# Editing a minibinder against ribosomal protein eL22

The target is the eukaryotic large ribosomal subunit protein eL22.

Target sequence: MTATTKQVQRKKPTKSSAKKKQQLRFTIGCAAKVIDEDIVDFPSFEKYLKERIKVHNKLNNLGRDVRVEQDKNSITVTSNIPFSKRYLKYLTKKFLKRNKLRDFLRVVAKSKDAYELRFYNFETEETDNEEED

Starting binder sequence: NEEAEEIMEELEQIFYYLLDYVARYDEDGDDEYIDELFDELFDLILDFPEDEDNEEALERIESLMEEILEAVQ

Here is the predicted structure of the unmutated complex.
Amino acid sequence: MTATTKQVQRKKPTKSSAKKKQQLRFTIGCAAKVIDEDIVDFPSFEKYLKERIKVHNKLNNLGRDVRVEQDKNSITVTSNIPFSKRYLKYLTKKFLKRNKLRDFLRVVAKSKDAYELRFYNFETEETDNEEED
Amino acid sequence: NEEAEEIMEELEQIFYYLLDYVARYDEDGDDEYIDELFDELFDLILDFPEDEDNEEALERIESLMEEILEAVQ
Repeated sequence: MTATTKQVQRKKPTKSSAKKKQQLRFTIGCAAKVIDEDIVDFPSFEKYLKERIKVHNKLNNLGRDVRVEQDKNSITVTSNIPFSKRYLKYLTKKFLKRNKLRDFLRVVAKSKDAYELRFYNFETEETDNEEED
Repeated sequence: NEEAEEIMEELEQIFYYLLDYVARYDEDGDDEYIDELFDELFDLILDFPEDEDNEEALERIESLMEEILEAVQ
């Protein structure tokens, strides 16, 4: 018999995983059509998020725990404390409402850590297979 | 309207606690059923009546919050 599988534990070490809770990073971007229309004021959006995100249940308390940064046509929120992606979606929808964009833009989950602003009524009735490269 | 805005601030605080509570059970935030419940909740809060007749909206919001709590059991 070949006791070769010993190399020890089988599983592997696992990337162990247990650190997911310290560094969270979420991005809110725009679909190409929304970028082309240039109707989202990202400097104002960044300011809104900095003022409205609660840390320890207090506004304007980001400190070193949460960082909001603008990059071209997107915002990135980085958090060293537990922070809900759904909370970010809510604040984004509220920003859109205050800027009278809510009737035109919806917030769609693009991935587990990213949202994308897209125009309404575009549930792809027909995605030509995808375009591109 | 200042009264409606004050009510919305209270609702936001309550739902902020709800979000934190739910994160203990759906840490990655990828449960589609819960996402659907929260999307409906967000819209109810954002569309909260600015006038006085808001009792029905409050009842719907409370019911939806309870449904979210039940979904994470």

Every structure and effect described here comes from a computer prediction of the interface, not from measurement.

## Mutant 1: L19W and D43E

The edits L19W and D43E are together predicted to destabilize the complex severely. In the starting design, L19 on the binder's first helix rests against target R86 and Y87, while D43 on its second helix forms salt bridges with target K93 and R102. The mutant cannot be placed reliably on the target. Tryptophan may be too bulky, or the longer glutamate may misplace its charge, but the effects cannot be separated. Neither edit is kept.

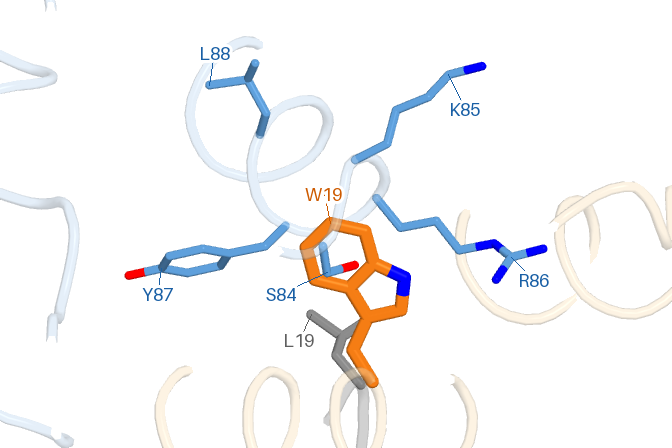
L19W laid onto the earlier design's pose near target R86 and Y87, with the old side chain in gray, the new one in orange and target residues in blue. Each close-up shows one of several predicted models, with close polar atoms joined by dashes; some don't hold up in repeat predictions, and the text doesn't count them.

## Mutant 2: F15L

With F15L, the binder scores far above the starting design. Both phenylalanine and leucine at this first-helix position lie against target Y90, and binder Y16 loses its hydrogen bond to the backbone of target K54. These contacts do not explain so large a gain, though a smaller hydrophobic side chain may let the helix settle more comfortably against Y90. This becomes the best design so far.

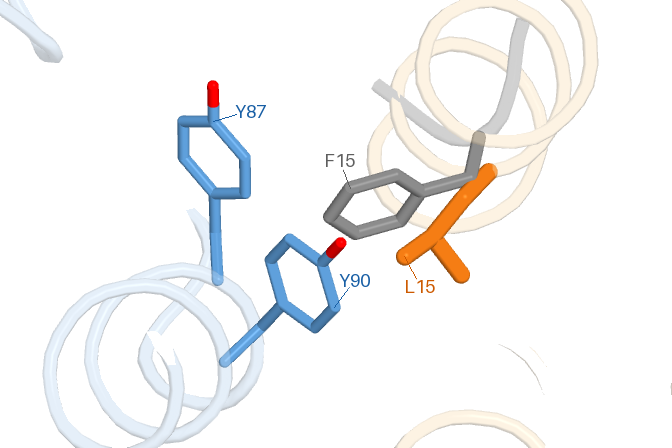
F15L beside target Y87 and Y90.

## Mutant 3: D39Y

D39Y is predicted to bind much worse than the best design so far. On the second helix, D39 forms a salt bridge with target K89. The tyrosine instead leans on target Y90 and K93, and the binder adopts a different pose. The charge pair probably helps hold the helix in register, which an aromatic ring cannot do in the same way. D39 stays.

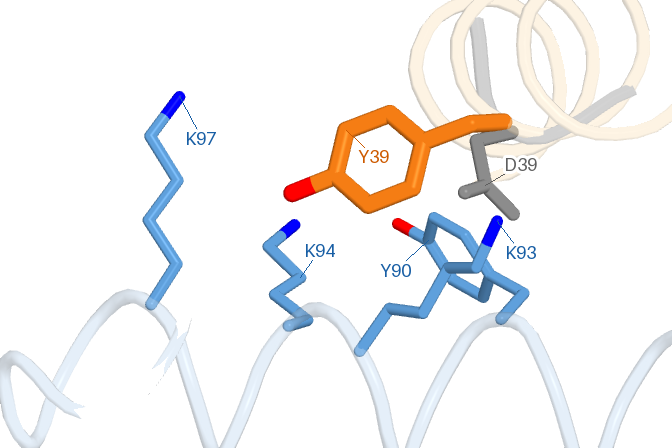
D39Y near target Y90, K93, K94 and K97, with the old binder laid onto the new pose.

## Mutant 4: D35Y

Changing binder D35 to tyrosine gives a mutant that underperforms badly in silico. The aspartate, one turn before D39, makes a salt bridge with target R86. Tyrosine still lies against that arginine but has no negative charge to offer, and neighbouring binder I34 loses its own contact with R86. Touching the arginine seems a poor substitute for pairing with its charge, and the edit is dropped.

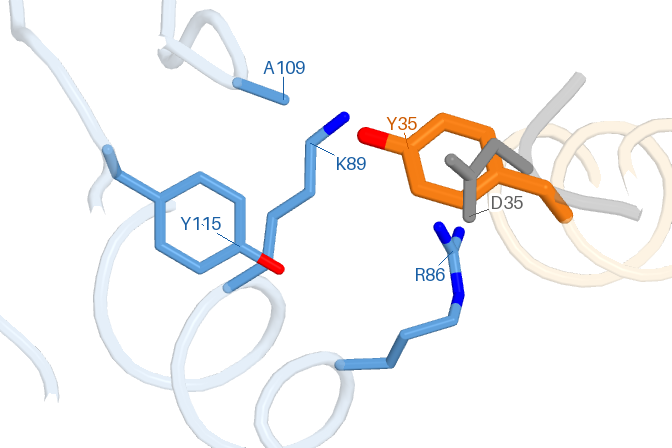
D35Y with target R86, K89, A109 and Y115.

## Mutant 5: N1D and D31N

The pair N1D and D31N scores below the best design so far. The binder's N-terminal residue has no lasting contact with the target in either form. Position 31, on the second helix, only grazes target R86 before and after. Removing an acid near that arginine could weaken the attraction, but the contacts show no clear cause and either edit could be responsible. Both are discarded.

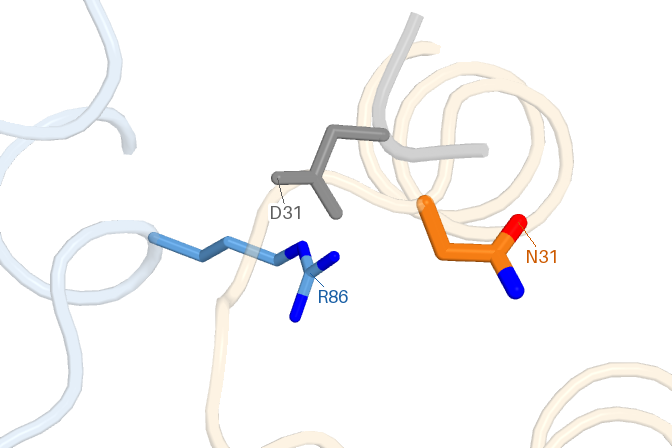
D31N beside target R86.

## Mutant 6: A23L

A23L is predicted to stabilize the complex. Late in the binder's first helix, alanine only just reaches target S84. Leucine extends far enough to settle against P82, F83 and S84 in a target loop. The gain plausibly comes from covering nonpolar surface that the short alanine leaves open. The best design so far now carries F15L and A23L.

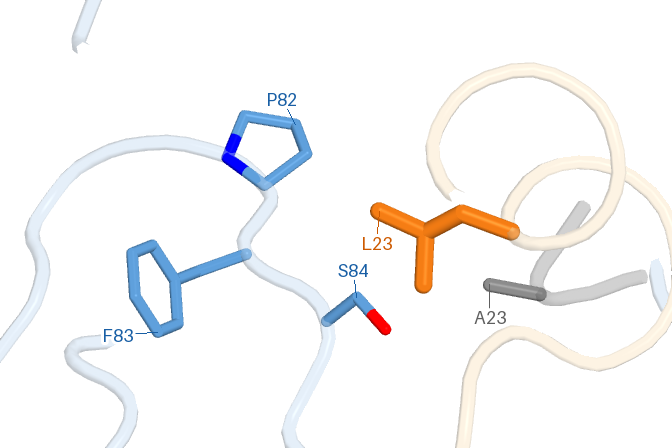
A23L with target P82, F83 and S84.

## Mutant 7: F42K

A steep drop in predicted binding follows the edit F42K. From the middle of the second helix, F42 nestles among target R86, K89, Y90 and K93, where its ring can meet both the tyrosine and the hydrocarbon stems of the basic side chains. With lysine, no dependable binding mode emerges. The edit likely does double harm, removing a well-fitted ring and putting a positive charge among other positive charges. F42 is retained.

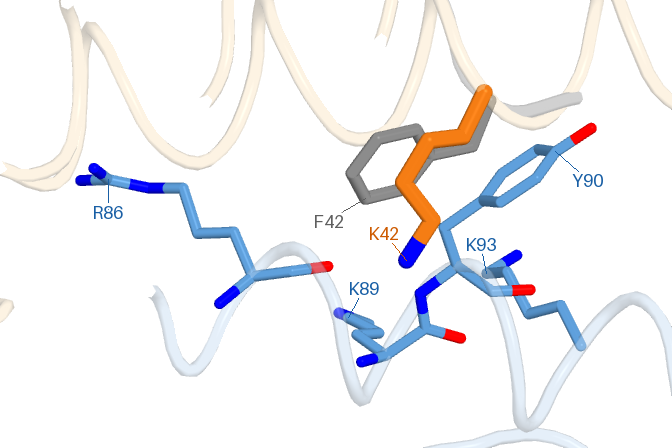
F42K laid onto the earlier design's pose among target R86, K89, Y90 and K93.

## Mutant 8: D28N

D28N scores level with the best design so far. This residue sits in the loop between the binder's first and second helices, and neither aspartate nor asparagine keeps a contact with the target. Nearby, target R86 loses a salt bridge with binder D26 and a hydrogen bond to the backbone of binder D31, which suggests that those interactions are dispensable. The edit is not carried forward.

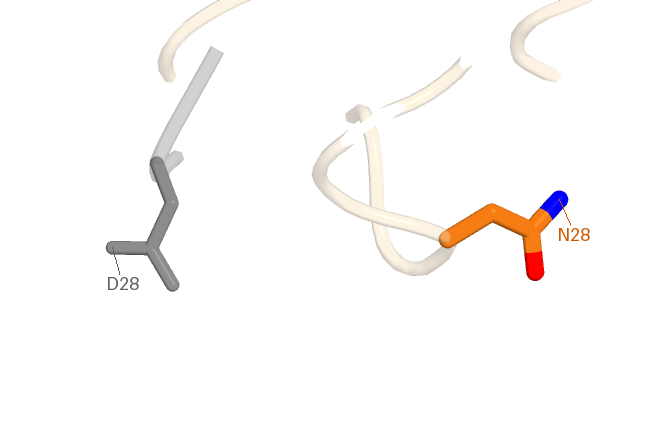
D28N with the old binder laid onto the new pose and no target residue close enough to be drawn.

## Mutant 9: D35V

Valine in place of binder D35 is predicted to destabilize the complex greatly. It cannot make the aspartate's salt bridge to target R86, and the mutant finds no convincing position on the target. Valine is also a poor helix former, but since the very different tyrosine is costly here too, the missing charge is the simplest shared explanation. The aspartate remains.

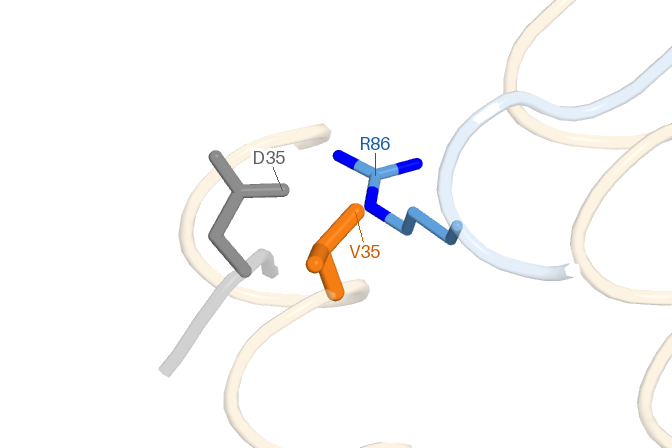
D35V laid onto the earlier design's pose beside target R86.

## Mutant 10: E12Q and D43N

Combining E12Q with D43N leaves the binder scoring far below the best design so far. E12, on the first helix, lies against target Y90 and K94, hydrogen bonding to the former and forming a salt bridge with the latter. Binder D43 pairs with target K93 and R102. The amides preserve shape but remove charge, and the mutant's placement becomes uncertain. Charge therefore seems to matter at one or both sites. Neither edit is adopted.

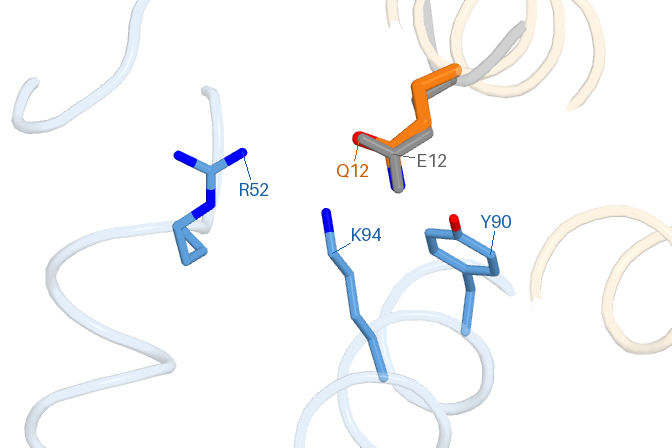
E12Q laid onto the earlier design's pose near target R52, Y90 and K94.

## Mutant 11: D28L

Predicted binding is essentially unchanged by D28L. The aspartate in the binder's loop has no persistent partner, and leucine merely brushes target K112. An acid, an amide and a hydrophobic side chain all fare alike here, as expected of a position outside the main interface. The best design so far keeps D28.

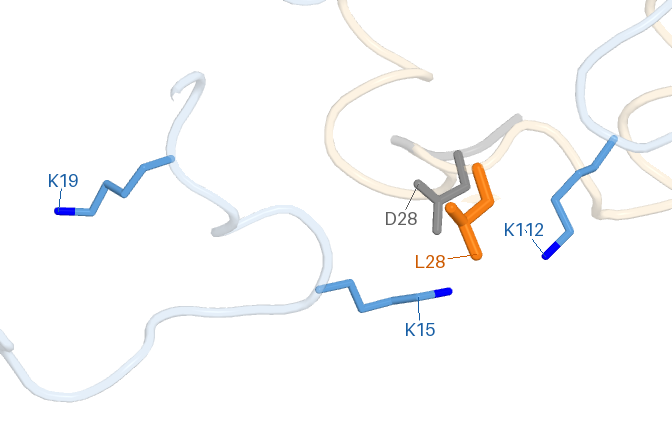
D28L with target K15, K19 and K112.

## Mutant 12: F42W

The F42W mutant is predicted to bind far worse. Tryptophan keeps the phenylalanine's contacts with target R86, Y90 and K93 but not K89, and the backbone of binder G29 gains a hydrogen bond to target K85. Meanwhile the binder's first helix loosens: Q13 loses its hydrogen bond to target K54, L15 leaves target Y90, and Y16 leaves target Y87. The larger ring may wedge that helix away. Taken with F42K, this suggests that the site selects for size as well as nonpolar character, and phenylalanine stays.

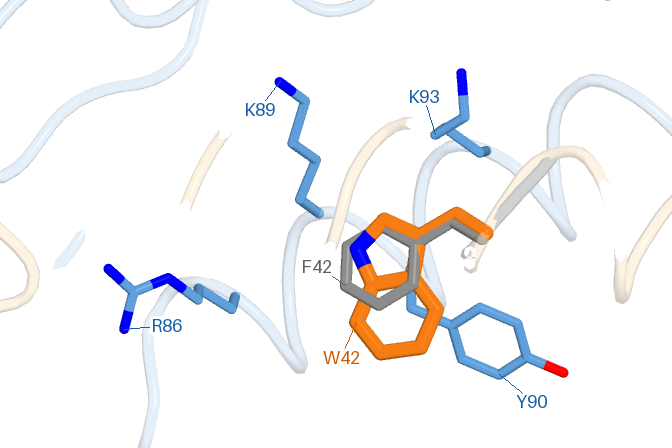
F42W among target R86, K89, Y90 and K93.

## Mutant 13: Y16D

Y16D underperforms the best design so far by a wide margin in silico. Y16, on the first helix, fits against target K54, N57 and Y87 and donates a hydrogen bond to the N57 backbone. Aspartate trades all this for a salt bridge with K54, while binder D39 gains one with target K93. Binder Q13 also loses its hydrogen bonds to K54 and N57, and binder Y17 its bond to N57. The tyrosine appears to organize this whole patch, and new charge pairs do not compensate. The edit is set aside.

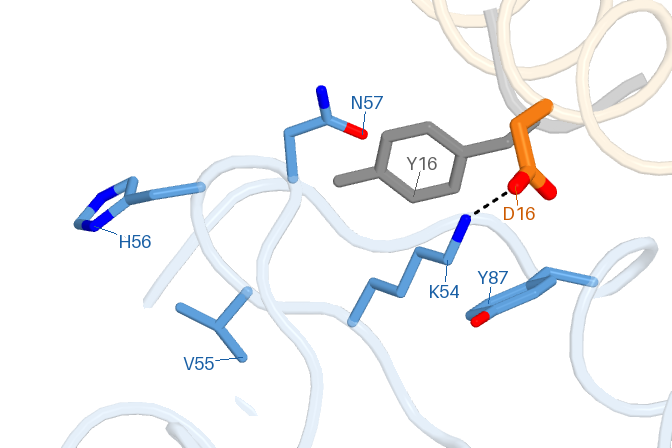
Y16D with target K54, V55, H56, N57 and Y87.

## Mutant 14: L46K and A71Y

Made together, L46K and A71Y sharply weaken predicted binding. Binder L46, late in the second helix, is surrounded by target Y90, K93, K94 and R102, and its backbone hydrogen bonds to target K97. A71, on the third helix, makes only glancing contact with target K12. The mutant has no well-defined pose. A lysine in so basic a pocket is the likelier culprit, although the tyrosine's share is unknown. Both edits are dropped.

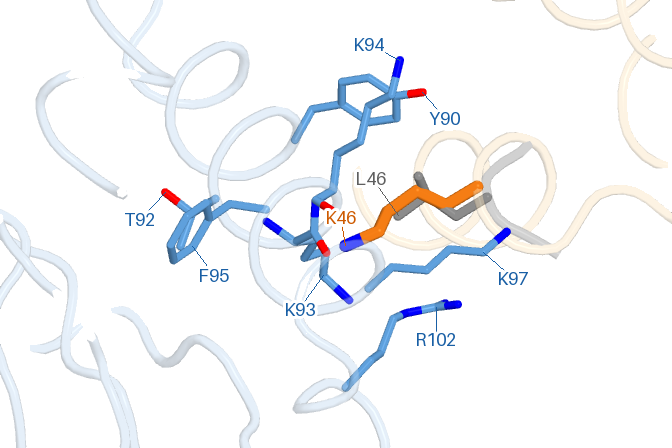
L46K laid onto the earlier design's pose near target Y90, K93, K94, K97 and R102.

## Mutant 15: E12Y and D35T

The mutant carrying E12Y and D35T scores far lower than the best design so far. It gives up the acids that pair with target K94 and R86, respectively, and the prediction no longer settles on one arrangement. The other replacements of binder D35 suggest that losing this aspartate could be enough, so little can be concluded about tyrosine at position 12. Neither edit is kept.

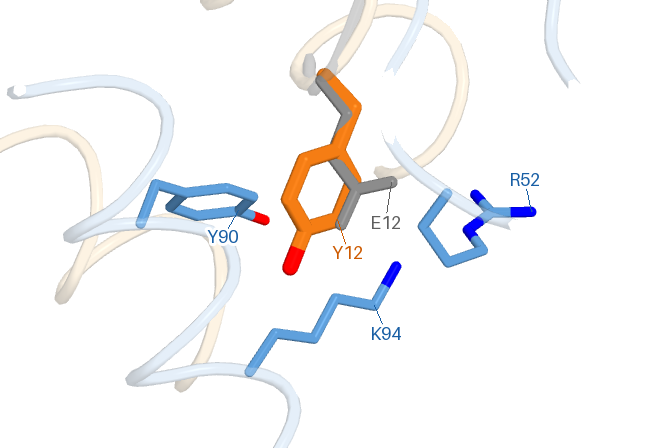
E12Y laid onto the earlier design's pose near target R52, Y90 and K94.

## Mutant 16: D30N

D30N is predicted to bind about as well as the best design so far. In the binder's loop, the aspartate has only a marginal contact with target R86, whereas the asparagine rests against target K112. As at position 28, an acid without a firm partner seems to contribute little. The edit is not carried forward.

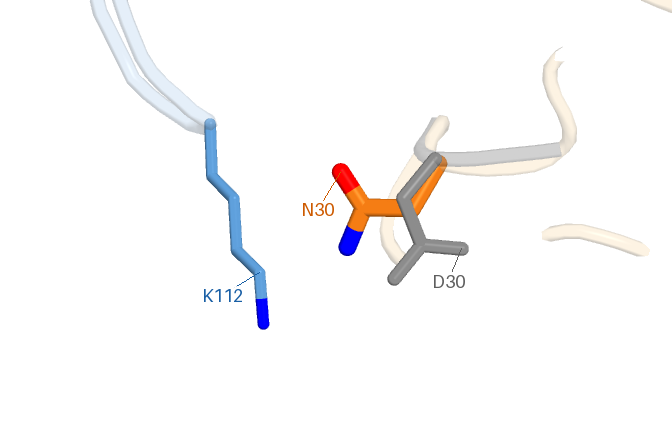
D30N beside target K112.

## Mutant 17: M8F and D31E

With M8F and D31E, the binder outperforms the best design so far in silico. On the first helix, M8 skims target K97, while phenylalanine lightly touches target Y90 and K94. At binder position 31, a backbone hydrogen bond to target R86 gives way to a faint contact. Elsewhere, binder D39 gains a salt bridge with target K93, and binder D26 loses its bridge with R86. Glutamate keeps the negative charge and generally suits a helix better than aspartate, but the contacts offer no clear explanation and neither edit can be credited alone. Both are kept.

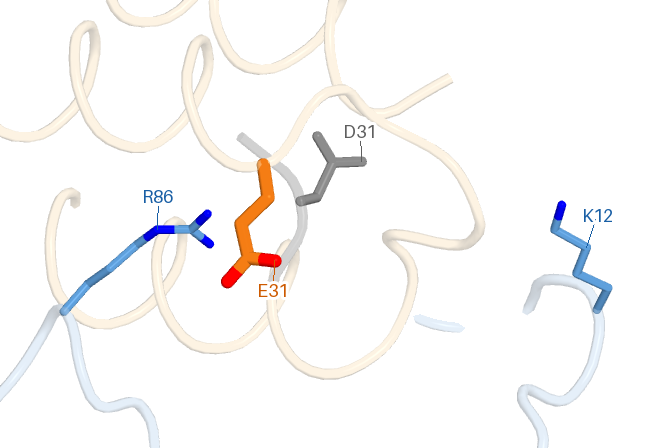
D31E with target K12 and R86.

## The final design

The best design overall carries M8F, F15L, A23L and D31E. It is predicted to bind far better than the starting design, and its interface is modelled with confidence.

Final binder sequence: NEEAEEIFEELEQILYYLLDYVLRYDEDGDEEYIDELFDELFDLILDFPEDEDNEEALERIESLMEEILEAVQ

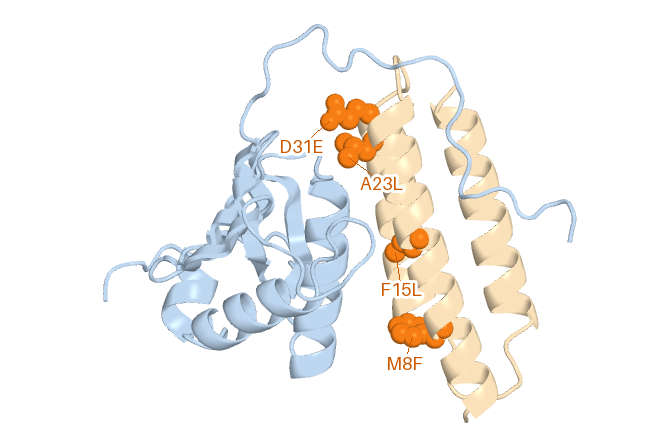
The whole final complex, with the target in pale blue, the binder in pale orange and side chains that differ from the start as orange spheres.

## What eL22 wants from a binder

The predictions favor a pair of helices that lay well-sized nonpolar side chains along the target helix running from R86 to K97. Binder L15, F42, I45 and L46 gather around target Y90, while L19, I34 and F38 meet target R86. Leucine is strongly preferred to phenylalanine at position 15, and phenylalanine to tryptophan or lysine at 42. At the edge, leucine at 23 improves on alanine, apparently by reaching target P82 and F83. Tyrosine at 16, supported by binder Q13 and Y17, holds the target loop around K54 and N57.

Around this core, the predictions favor acids with definite partners. The clearest cases are binder D35 with target R86 and binder D39 with target K89 and K93. Binder E12 pairs with target K94, D43 with K93 and R102, and D47 with R102, though the evidence is weaker: E12 and D43 are changed only alongside other edits, and D47 is untested. Loop positions 28 and 30 tolerate losing their charge.

The changes to avoid, by these predictions, are removing paired acids, enlarging the ring at 42, placing lysine in the nonpolar core beside the target's basic residues, and trading the fit of Y16 for a salt bridge.